Biochemist: The target is thioredoxin domain-containing protein 17 from Endopterygota, an insect group, and our sequence may be just one domain of it. The binder is a nanobody, numbered sequentially along its chain.

Target: MVSNVEIKGFQEFAKYTQNIDPNGPPVFFYFSGEKSADGNSWCPDCVEAEPIVKAYLTELKKSVIFAYVDVGNREYWKDKACPFRTDSRTRLMVIPTIVKWKGVQRLEGEQCTKRELLQMLFEEED

Starting nanobody: EVQLVESGGGLVQAGGSLRLSCVASGITLENSILAWYRQPPGNERDWVATILGKGSASADSVKGRFTVSRDNAKNTLYLQMNSLEPEDTATYYCWDTQRLIWGQGTLVTVSS

The two are predicted to dock like this:
Amino acid sequence: MVSNVEIKGFQEFAKYTQNIDPNGPPVFFYFSGEKSADGNSWCPDCVEAEPIVKAYLTELKKSVIFAYVDVGNREYWKDKACPFRTDSRTRLMVIPTIVKWKGVQRLEGEQCTKRELLQMLFEEED
Amino acid sequence: EVQLVESGGGLVQAGGSLRLSCVASGITLENSILAWYRQPPGNERDWVATILGKGSASADSVKGRFTVSRDNAKNTLYLQMNSLEPEDTATYYCWDTQRLIWGQGTLVTVSS
């Protein structure tokens, strides 16, 4: 059973992480570029990966929280000072990236389209 | 203190094969998410292949030609590269996703 959360921007992300229940379901963050009014992200790799990840999640038998994080527009993301790139909790190099909160596991870019890697990420026990 | 050191690069003819090695020190690779990336001359770094637990995957551009593997006794990650093409020319890097650590890279040049 997957619980979906939507987070916009770094301030909301940081606040959300401060309130995560350590005894709750595992939390996975999916970082993606801002979507326009038509629903399409400016990030082509994110557009490719999102439906694959979501289709995989429909098969997942485990209780998790899937948190979609909008990292902002292209100019914001490309700035070297972007907090998603510099903050020790994220240190993103690319988007899309999926991070297991308090885990050591992440998938980035094209890795997010590979079912075998998604299975290992979402179904790995602590 | 933690280091990843790649080796096995060199000049090879198109159609040939090479095996790259990444030796780890200061960590145990068995419990790590390990990946190979490559950076073609004048281009950005591209993902090549990842091993995670008992699973692995590779980029579509190398699928069927490159195989990633791990030897836990030697604490070494391998990349077996077959049917090499000039487009495979790049510096190849080992990456520890958990610790966010890169190796120094090993150059592979594929001549036509």

Where is the site?

Structural biologist: Mostly near the target's C terminus. It includes a strand from Arg106 to Glu108, helical residues Glu110, Gln111, Glu116, Leu117, Met120 and Leu121, and loop residues Arg91, Met93, Val104, Gln105, Lys114 and Glu124 to Asp126. Every structure and outcome here is computed, so effects on binding are plausible guesses rather than measurements.

Biochemist: Each trial mutates the working design, the best nanobody so far. We begin with p.Ile33Ser in CDR1 and p.Thr50Trp in CDR2, where Ile33 rests against target Gln105 and Thr50 against Leu117. Keep or drop?

Structural biologist: Drop it; predicted binding suffers badly. No reliable pose emerges. Tryptophan may crowd the helix, or serine may leave a gap, but the pair doesn't separate these possibilities.

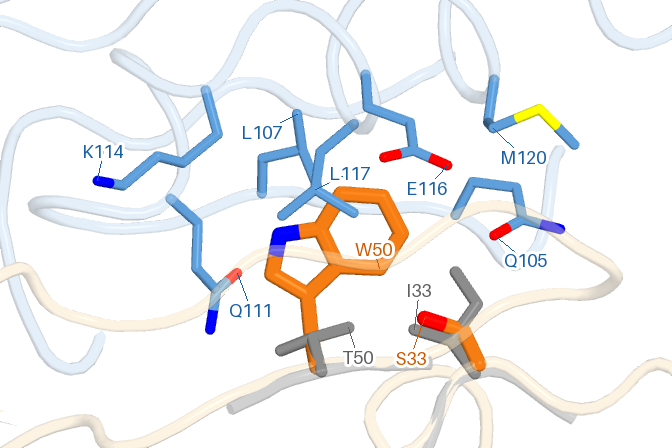
p.Ile33Ser and p.Thr50Trp overlaid on the earlier pose, with old side chains gray, new ones orange and target residues, including Gln105 and Leu117, blue. Only one of the repeated predictions is pictured each time, with dashes for its possible hydrogen bonds; the text goes by what most predictions agree on, which may be fewer bonds.

Biochemist: Good or bad: p.Leu52Lys in CDR2 with p.Leu100Ile in CDR3? Leu52 contacts target Leu117 and Met120, and Leu100 contacts Arg91.

Structural biologist: Bad, by the prediction, and the pose becomes uncertain. A charge on that greasy patch is a plausible cause, though isoleucine could contribute.

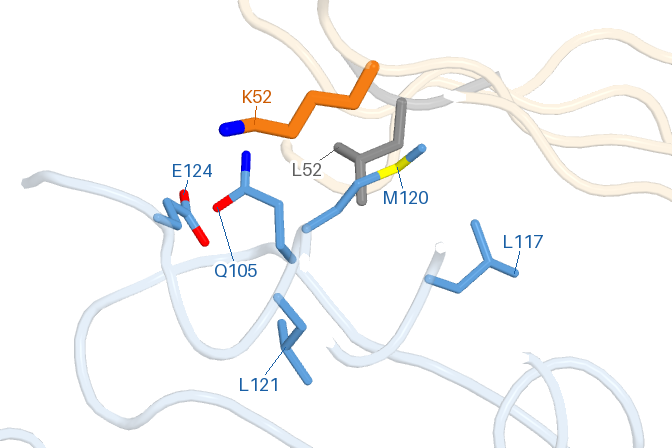
p.Leu52Lys with target Leu117, Met120 and Leu121.

Biochemist: Which way does p.Leu52Phe shift affinity, at that same contact with target Leu117 and Met120?

Structural biologist: Upward; predicted affinity rises. Phe52 keeps both contacts and adds target Glu116, probably because its ring covers more of the helix. It enters the working design.

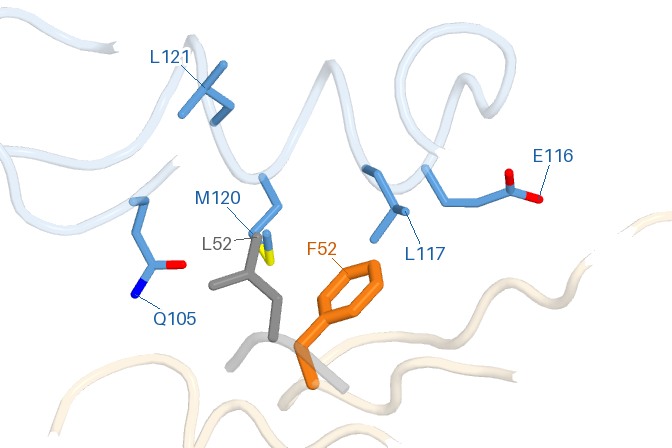
p.Leu52Phe with target Glu116, Leu117 and Met120.

Biochemist: In CDR2, Ser56 grazes target Glu116, and Ser58 makes a backbone hydrogen bond to Lys114. Would you keep p.Ser56Pro with p.Ser58Ala?

Structural biologist: Drop it; modelled binding falls sharply, with no dependable pose. Proline restricts the backbone and lacks an amide hydrogen, so it may distort this stretch, but alanine isn't cleared.

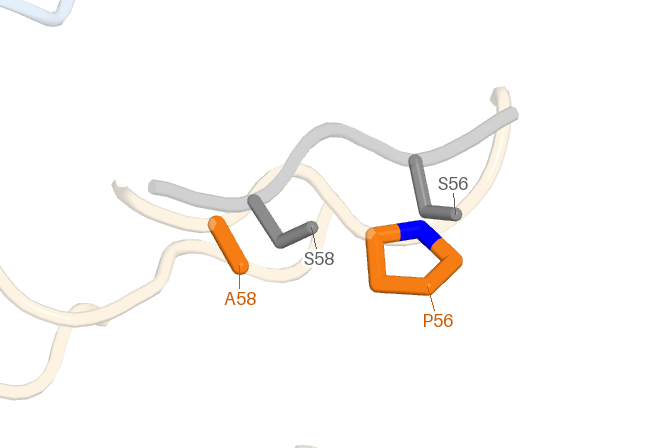
p.Ser56Pro and p.Ser58Ala, with no target residue near enough to draw.

Biochemist: Are p.Gly53Arg in CDR2 and p.Thr97Gln in CDR3 good or bad together? Gly53 has no steady partner, while Thr97 hydrogen-bonds to target Gln105.

Structural biologist: Good, in the prediction, and both carry forward. Gln97 hydrogen-bonds to the target's Arg106 backbone and Gln111, and framework Tyr37 gains a bond to Glu108. Arg53 has no consistent contact here. Glutamine's longer reach looks helpful, though the credit belongs to the pair.

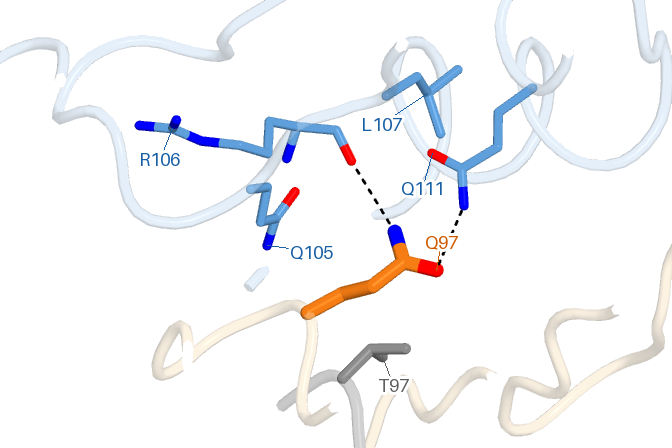
p.Thr97Gln with target Gln105, Arg106 and Gln111.

Biochemist: Ala59 in CDR2 only brushes target Glu110 and Lys114. Predict the direction for p.Ala59Asn.

Structural biologist: Downward; expected affinity drops steeply, and the nanobody has no convincing placement. Such light contacts don't explain that, although room may be limited there.

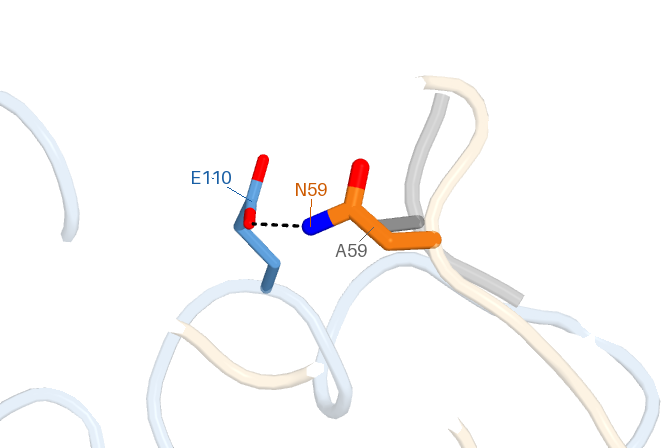
p.Ala59Asn with target Glu110.

Biochemist: Keep or drop p.Gln97Ile, replacing the residue bonded to the target's Arg106 backbone and Gln111?

Structural biologist: Drop it; predicted binding is far weaker and the pose unreliable. Isoleucine's side chain cannot hydrogen-bond, which suggests that glutamine's polar tip matters.

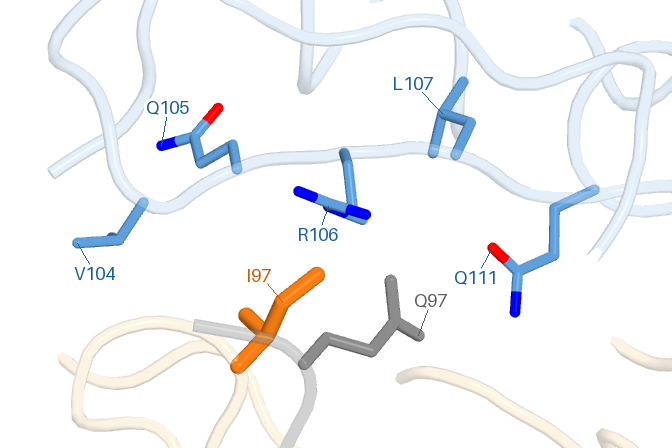
p.Gln97Ile with target Arg106 and Gln111.

Biochemist: Gln98 in CDR3 just skims target Val104. Is p.Gln98Thr good or bad?

Structural biologist: Good for predicted binding, so it joins the working design. Thr98 settles against Val104, perhaps because a short, branched side chain fits better. Binder Ser56 gains a backbone bond to target Glu116, and Trp95 a bond to Glu108. Phe52 trades Glu116 and Leu117 for Gln105, and Ile33 leaves Met120.

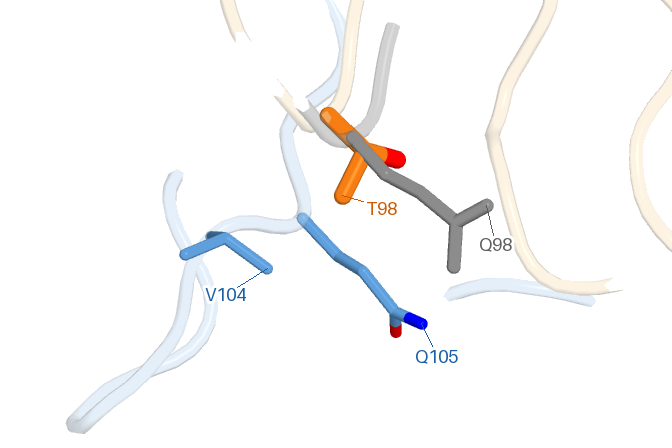
p.Gln98Thr with target Val104 and Gln105.

Biochemist: Arg53 now leans on target Glu124, and Gly55 in CDR2 lightly touches Glu116 and Met120. Which direction for p.Arg53Tyr with p.Gly55Leu?

Structural biologist: Strongly downward for computed affinity. Leu55 meets Met120, but Tyr53 finds no steady partner, and Ser56 loses its bond to Glu116. Removing a positive charge near the target's acidic tail may hurt, as may leucine's bulk.

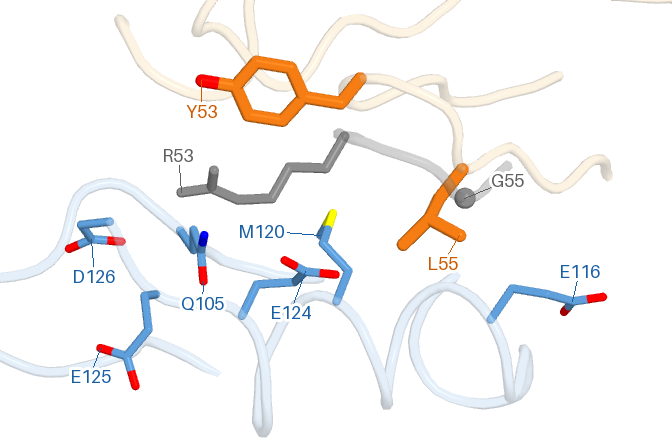
p.Arg53Tyr and p.Gly55Leu with target Glu116, Met120 and Glu124.

Biochemist: Would you keep p.Ile33His with p.Arg53Asn? Ile33 lies against target Gln105 and Arg106, and Arg53 against Glu124.

Structural biologist: Drop it; predicted binding suffers. His33 hydrogen-bonds to Gln105 and reaches Met120, but Asn53 makes no lasting contact. The bonds from Ser56 to target Glu116 and Trp95 to Glu108 also go. Those losses may outweigh the gains, with neither mutation isolated.

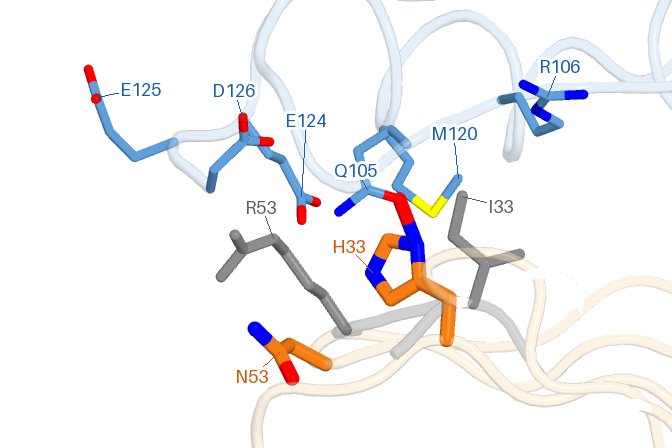
p.Ile33His and p.Arg53Asn with target Gln105, Met120 and Glu124.

Biochemist: Good or bad: p.Ala59His with p.Leu100Tyr? Ala59 is in faint contact with target Glu110, and Leu100 sits against Arg91.

Structural biologist: Very bad, as modelled. His59 hydrogen-bonds to Glu110, and Tyr100 keeps Arg91 while bonding to Arg106. However, binder Tyr37, Ser56 and Asp60 lose their bonds to target Glu108, Glu116 and Glu110, respectively. Given the asparagine result, I suspect crowding at 59, without excluding tyrosine.

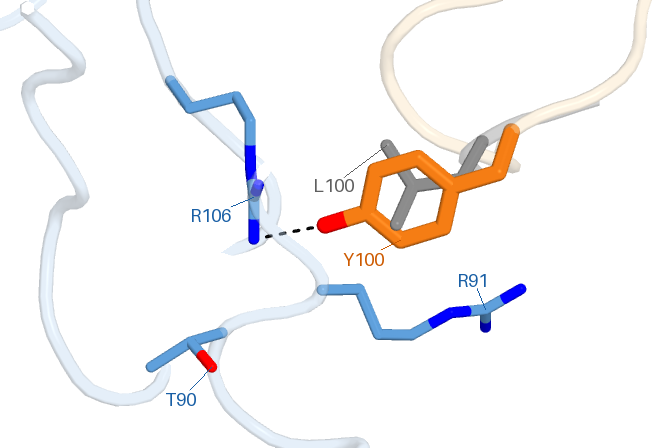
p.Leu100Tyr with target Arg91 and Arg106.

Biochemist: Phe52 contacts target Gln105 and Met120, and Ala57 in CDR2 contacts Lys114 and Leu117. Where does affinity go with p.Phe52Asn and p.Ala57Val?

Structural biologist: Far downward, in the prediction, with no trustworthy pose. Asparagine gives up a nonpolar surface, and valine may overfill alanine's space; either could be responsible.

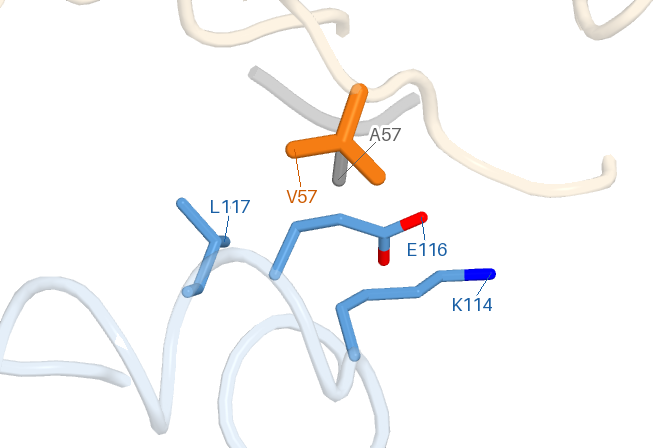
p.Ala57Val with target Lys114, Glu116 and Leu117.

Biochemist: Keep or drop p.Thr98Trp, at the contact with target Val104?

Structural biologist: Drop it; expected binding is much poorer. Trp98 touches Val104, Gln105 and Met120, but the pose shifts. Binder Ile33 and Phe52 leave Gln105, and Ser56 loses its bond to Glu116. The large ring seems to gain contacts by displacing its neighbours.

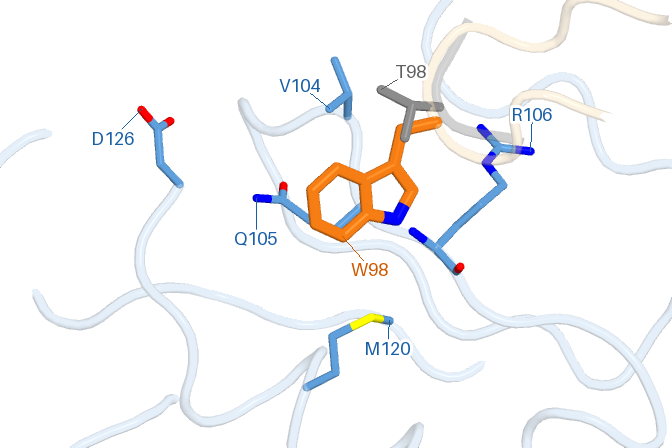
p.Thr98Trp with target Val104, Gln105 and Met120.

Biochemist: Is p.Ile33Asp with p.Phe52Met good or bad? Both old residues touch target Gln105, with Ile33 also on Arg106 and Phe52 on Met120.

Structural biologist: Neither; predicted binding is about level, so the working design stands. Asp33 hardly reaches Gln105, Met52 lies against Leu117 and Met120, and Arg53 gains a salt bridge to target Glu124. Methionine plausibly preserves the nonpolar contact, though opposing effects could be cancelling.

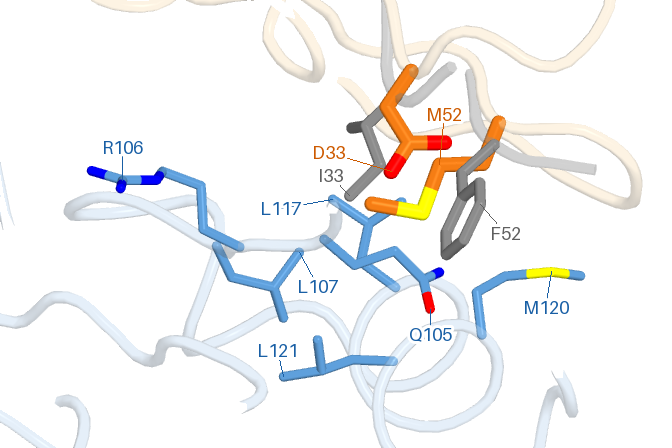
p.Ile33Asp and p.Phe52Met with target Gln105, Leu117 and Met120.

Biochemist: Predict the direction for p.Gly55Val, where glycine grazes target Glu116 and Met120.

Structural biologist: Neither direction; affinity is predicted to stay about the same, and glycine remains. Val55 contacts Glu116 and Arg53 forms a salt bridge with Glu124, perhaps offsetting the loss of Ser56's backbone bond.

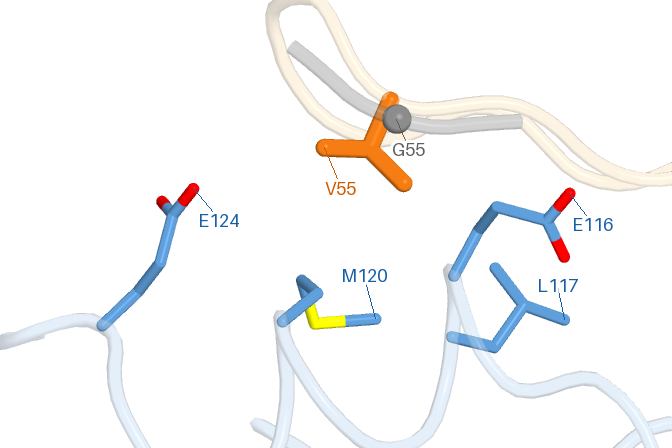
p.Gly55Val with target Glu116 and Met120.

Biochemist: Would you keep p.Phe52Asp, replacing the ring against target Gln105 and Met120?

Structural biologist: Drop it; computed binding deteriorates greatly, and no pose is credible. A short carboxylate probably covers the nonpolar patch poorly and is costly to strip of water.

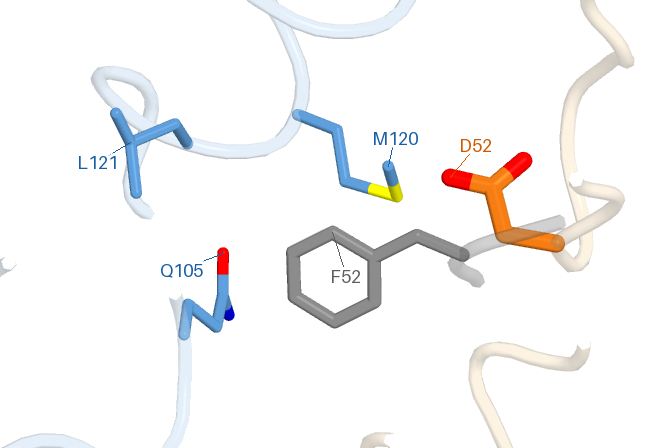
p.Phe52Asp with target Gln105, Met120 and Leu121.

Biochemist: Ser56 bonds through its backbone to target Glu116, and Leu100 rests on Arg91. Good or bad: p.Ser56Arg with p.Leu100Phe?

Structural biologist: Good, by the prediction, and both enter the working design. Arg56 keeps the backbone bond, while Phe100 contacts both Arg91 and Arg106. Aromatic rings suit arginine's flat group, and added positive charge may suit the nearby acids, but the contributions aren't separable.

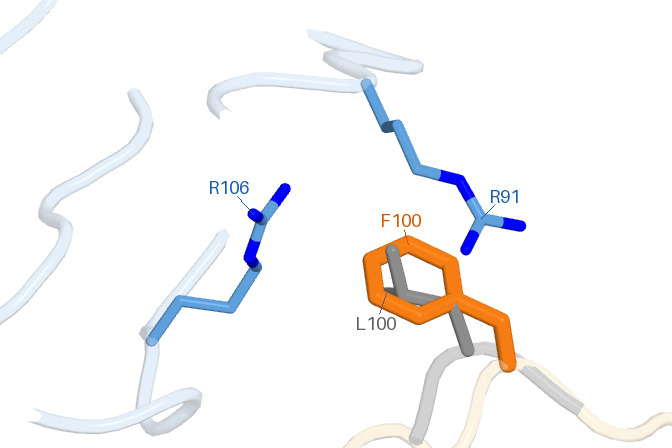
p.Leu100Phe with target Arg91 and Arg106.

Biochemist: Phe52 now touches target Gln105, Met120 and Leu121. Which way does p.Phe52Tyr move affinity?

Structural biologist: Downward; predicted affinity drops a long way. Tyr52 bonds to the Glu116 backbone and lies along Glu116, Leu117 and Met120. Binder Ile33 loses Gln105, Thr50 its bond to Gln111, and Arg53 its contact with Glu124. Satisfying the hydroxyl seems to reposition the ring, at a cost that new contacts elsewhere don't repay.

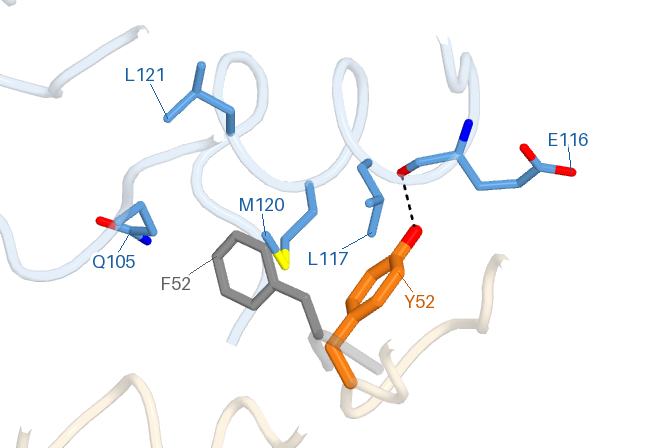
p.Phe52Tyr with target Glu116, Leu117, Met120 and Leu121.

Biochemist: Keep or drop p.Ile33Val, at the contact with target Gln105 and Arg106?

Structural biologist: Drop it; modelled binding suffers heavily. Val33 scarcely meets Gln105, Phe52 loses Leu121, and Arg53 loses both Glu124 and a salt bridge to Asp126. Isoleucine may support this arrangement, but aspartate was tolerated alongside Met52, so size alone doesn't explain it.

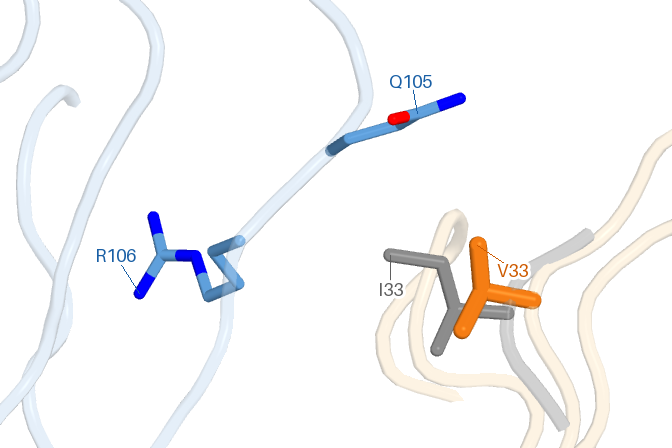
p.Ile33Val with target Gln105 and Arg106.

Biochemist: Which design is best overall?

Structural biologist: The one carrying p.Leu52Phe, p.Gly53Arg, p.Ser56Arg, p.Thr97Gln, p.Gln98Thr and p.Leu100Phe. It is predicted to bind far better than the starting nanobody, with a confidently modelled interface.

Final nanobody: EVQLVESGGGLVQAGGSLRLSCVASGITLENSILAWYRQPPGNERDWVATIFRKGRASADSVKGRFTVSRDNAKNTLYLQMNSLEPEDTATYYCWDQTRFIWGQGTLVTVSS

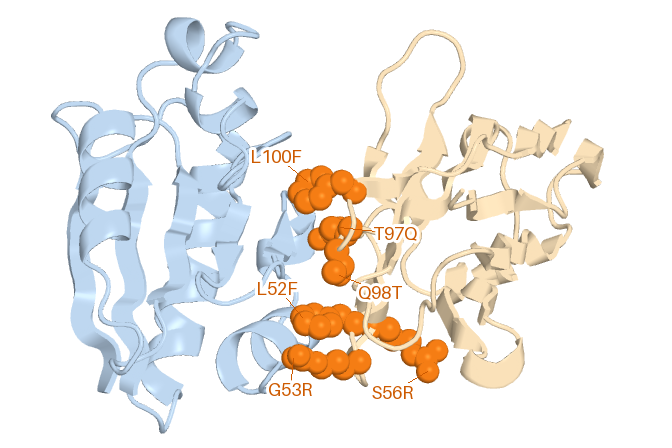
The final complex, with the target pale blue, the binder pale orange and side chains differing from the start as orange spheres.

Biochemist: So what does this target want from a binder?

Structural biologist: The predictions favor a nonpolar side chain at binder position 52, preferably phenylalanine, against target Met120 and Leu121. They favor glutamine at 97, bonding to the Arg106 backbone and Gln111, compact threonine at 98, and isoleucine at 33 beside Phe52. With less certainty, since they arrive in paired mutations, they favor Arg53 by the acidic tail, Arg56 by Glu116, and Phe100 against Arg91 and Arg106.

Unchanged binder residues carry the rest. Tyr37 and Trp95 bond to target Glu108, Trp47 covers Glu110, Gln111 and Lys114, and Thr50 and Ala57 meet Leu117. The Ser58 backbone and the Asp60 side chain hold Lys114.

The predictions argue against aspartate or tyrosine at 52, isoleucine at 97, tryptophan at 98, valine at 33 and probably enlarging Ala59. Extra contacts appear worthwhile only when the surrounding interface survives them.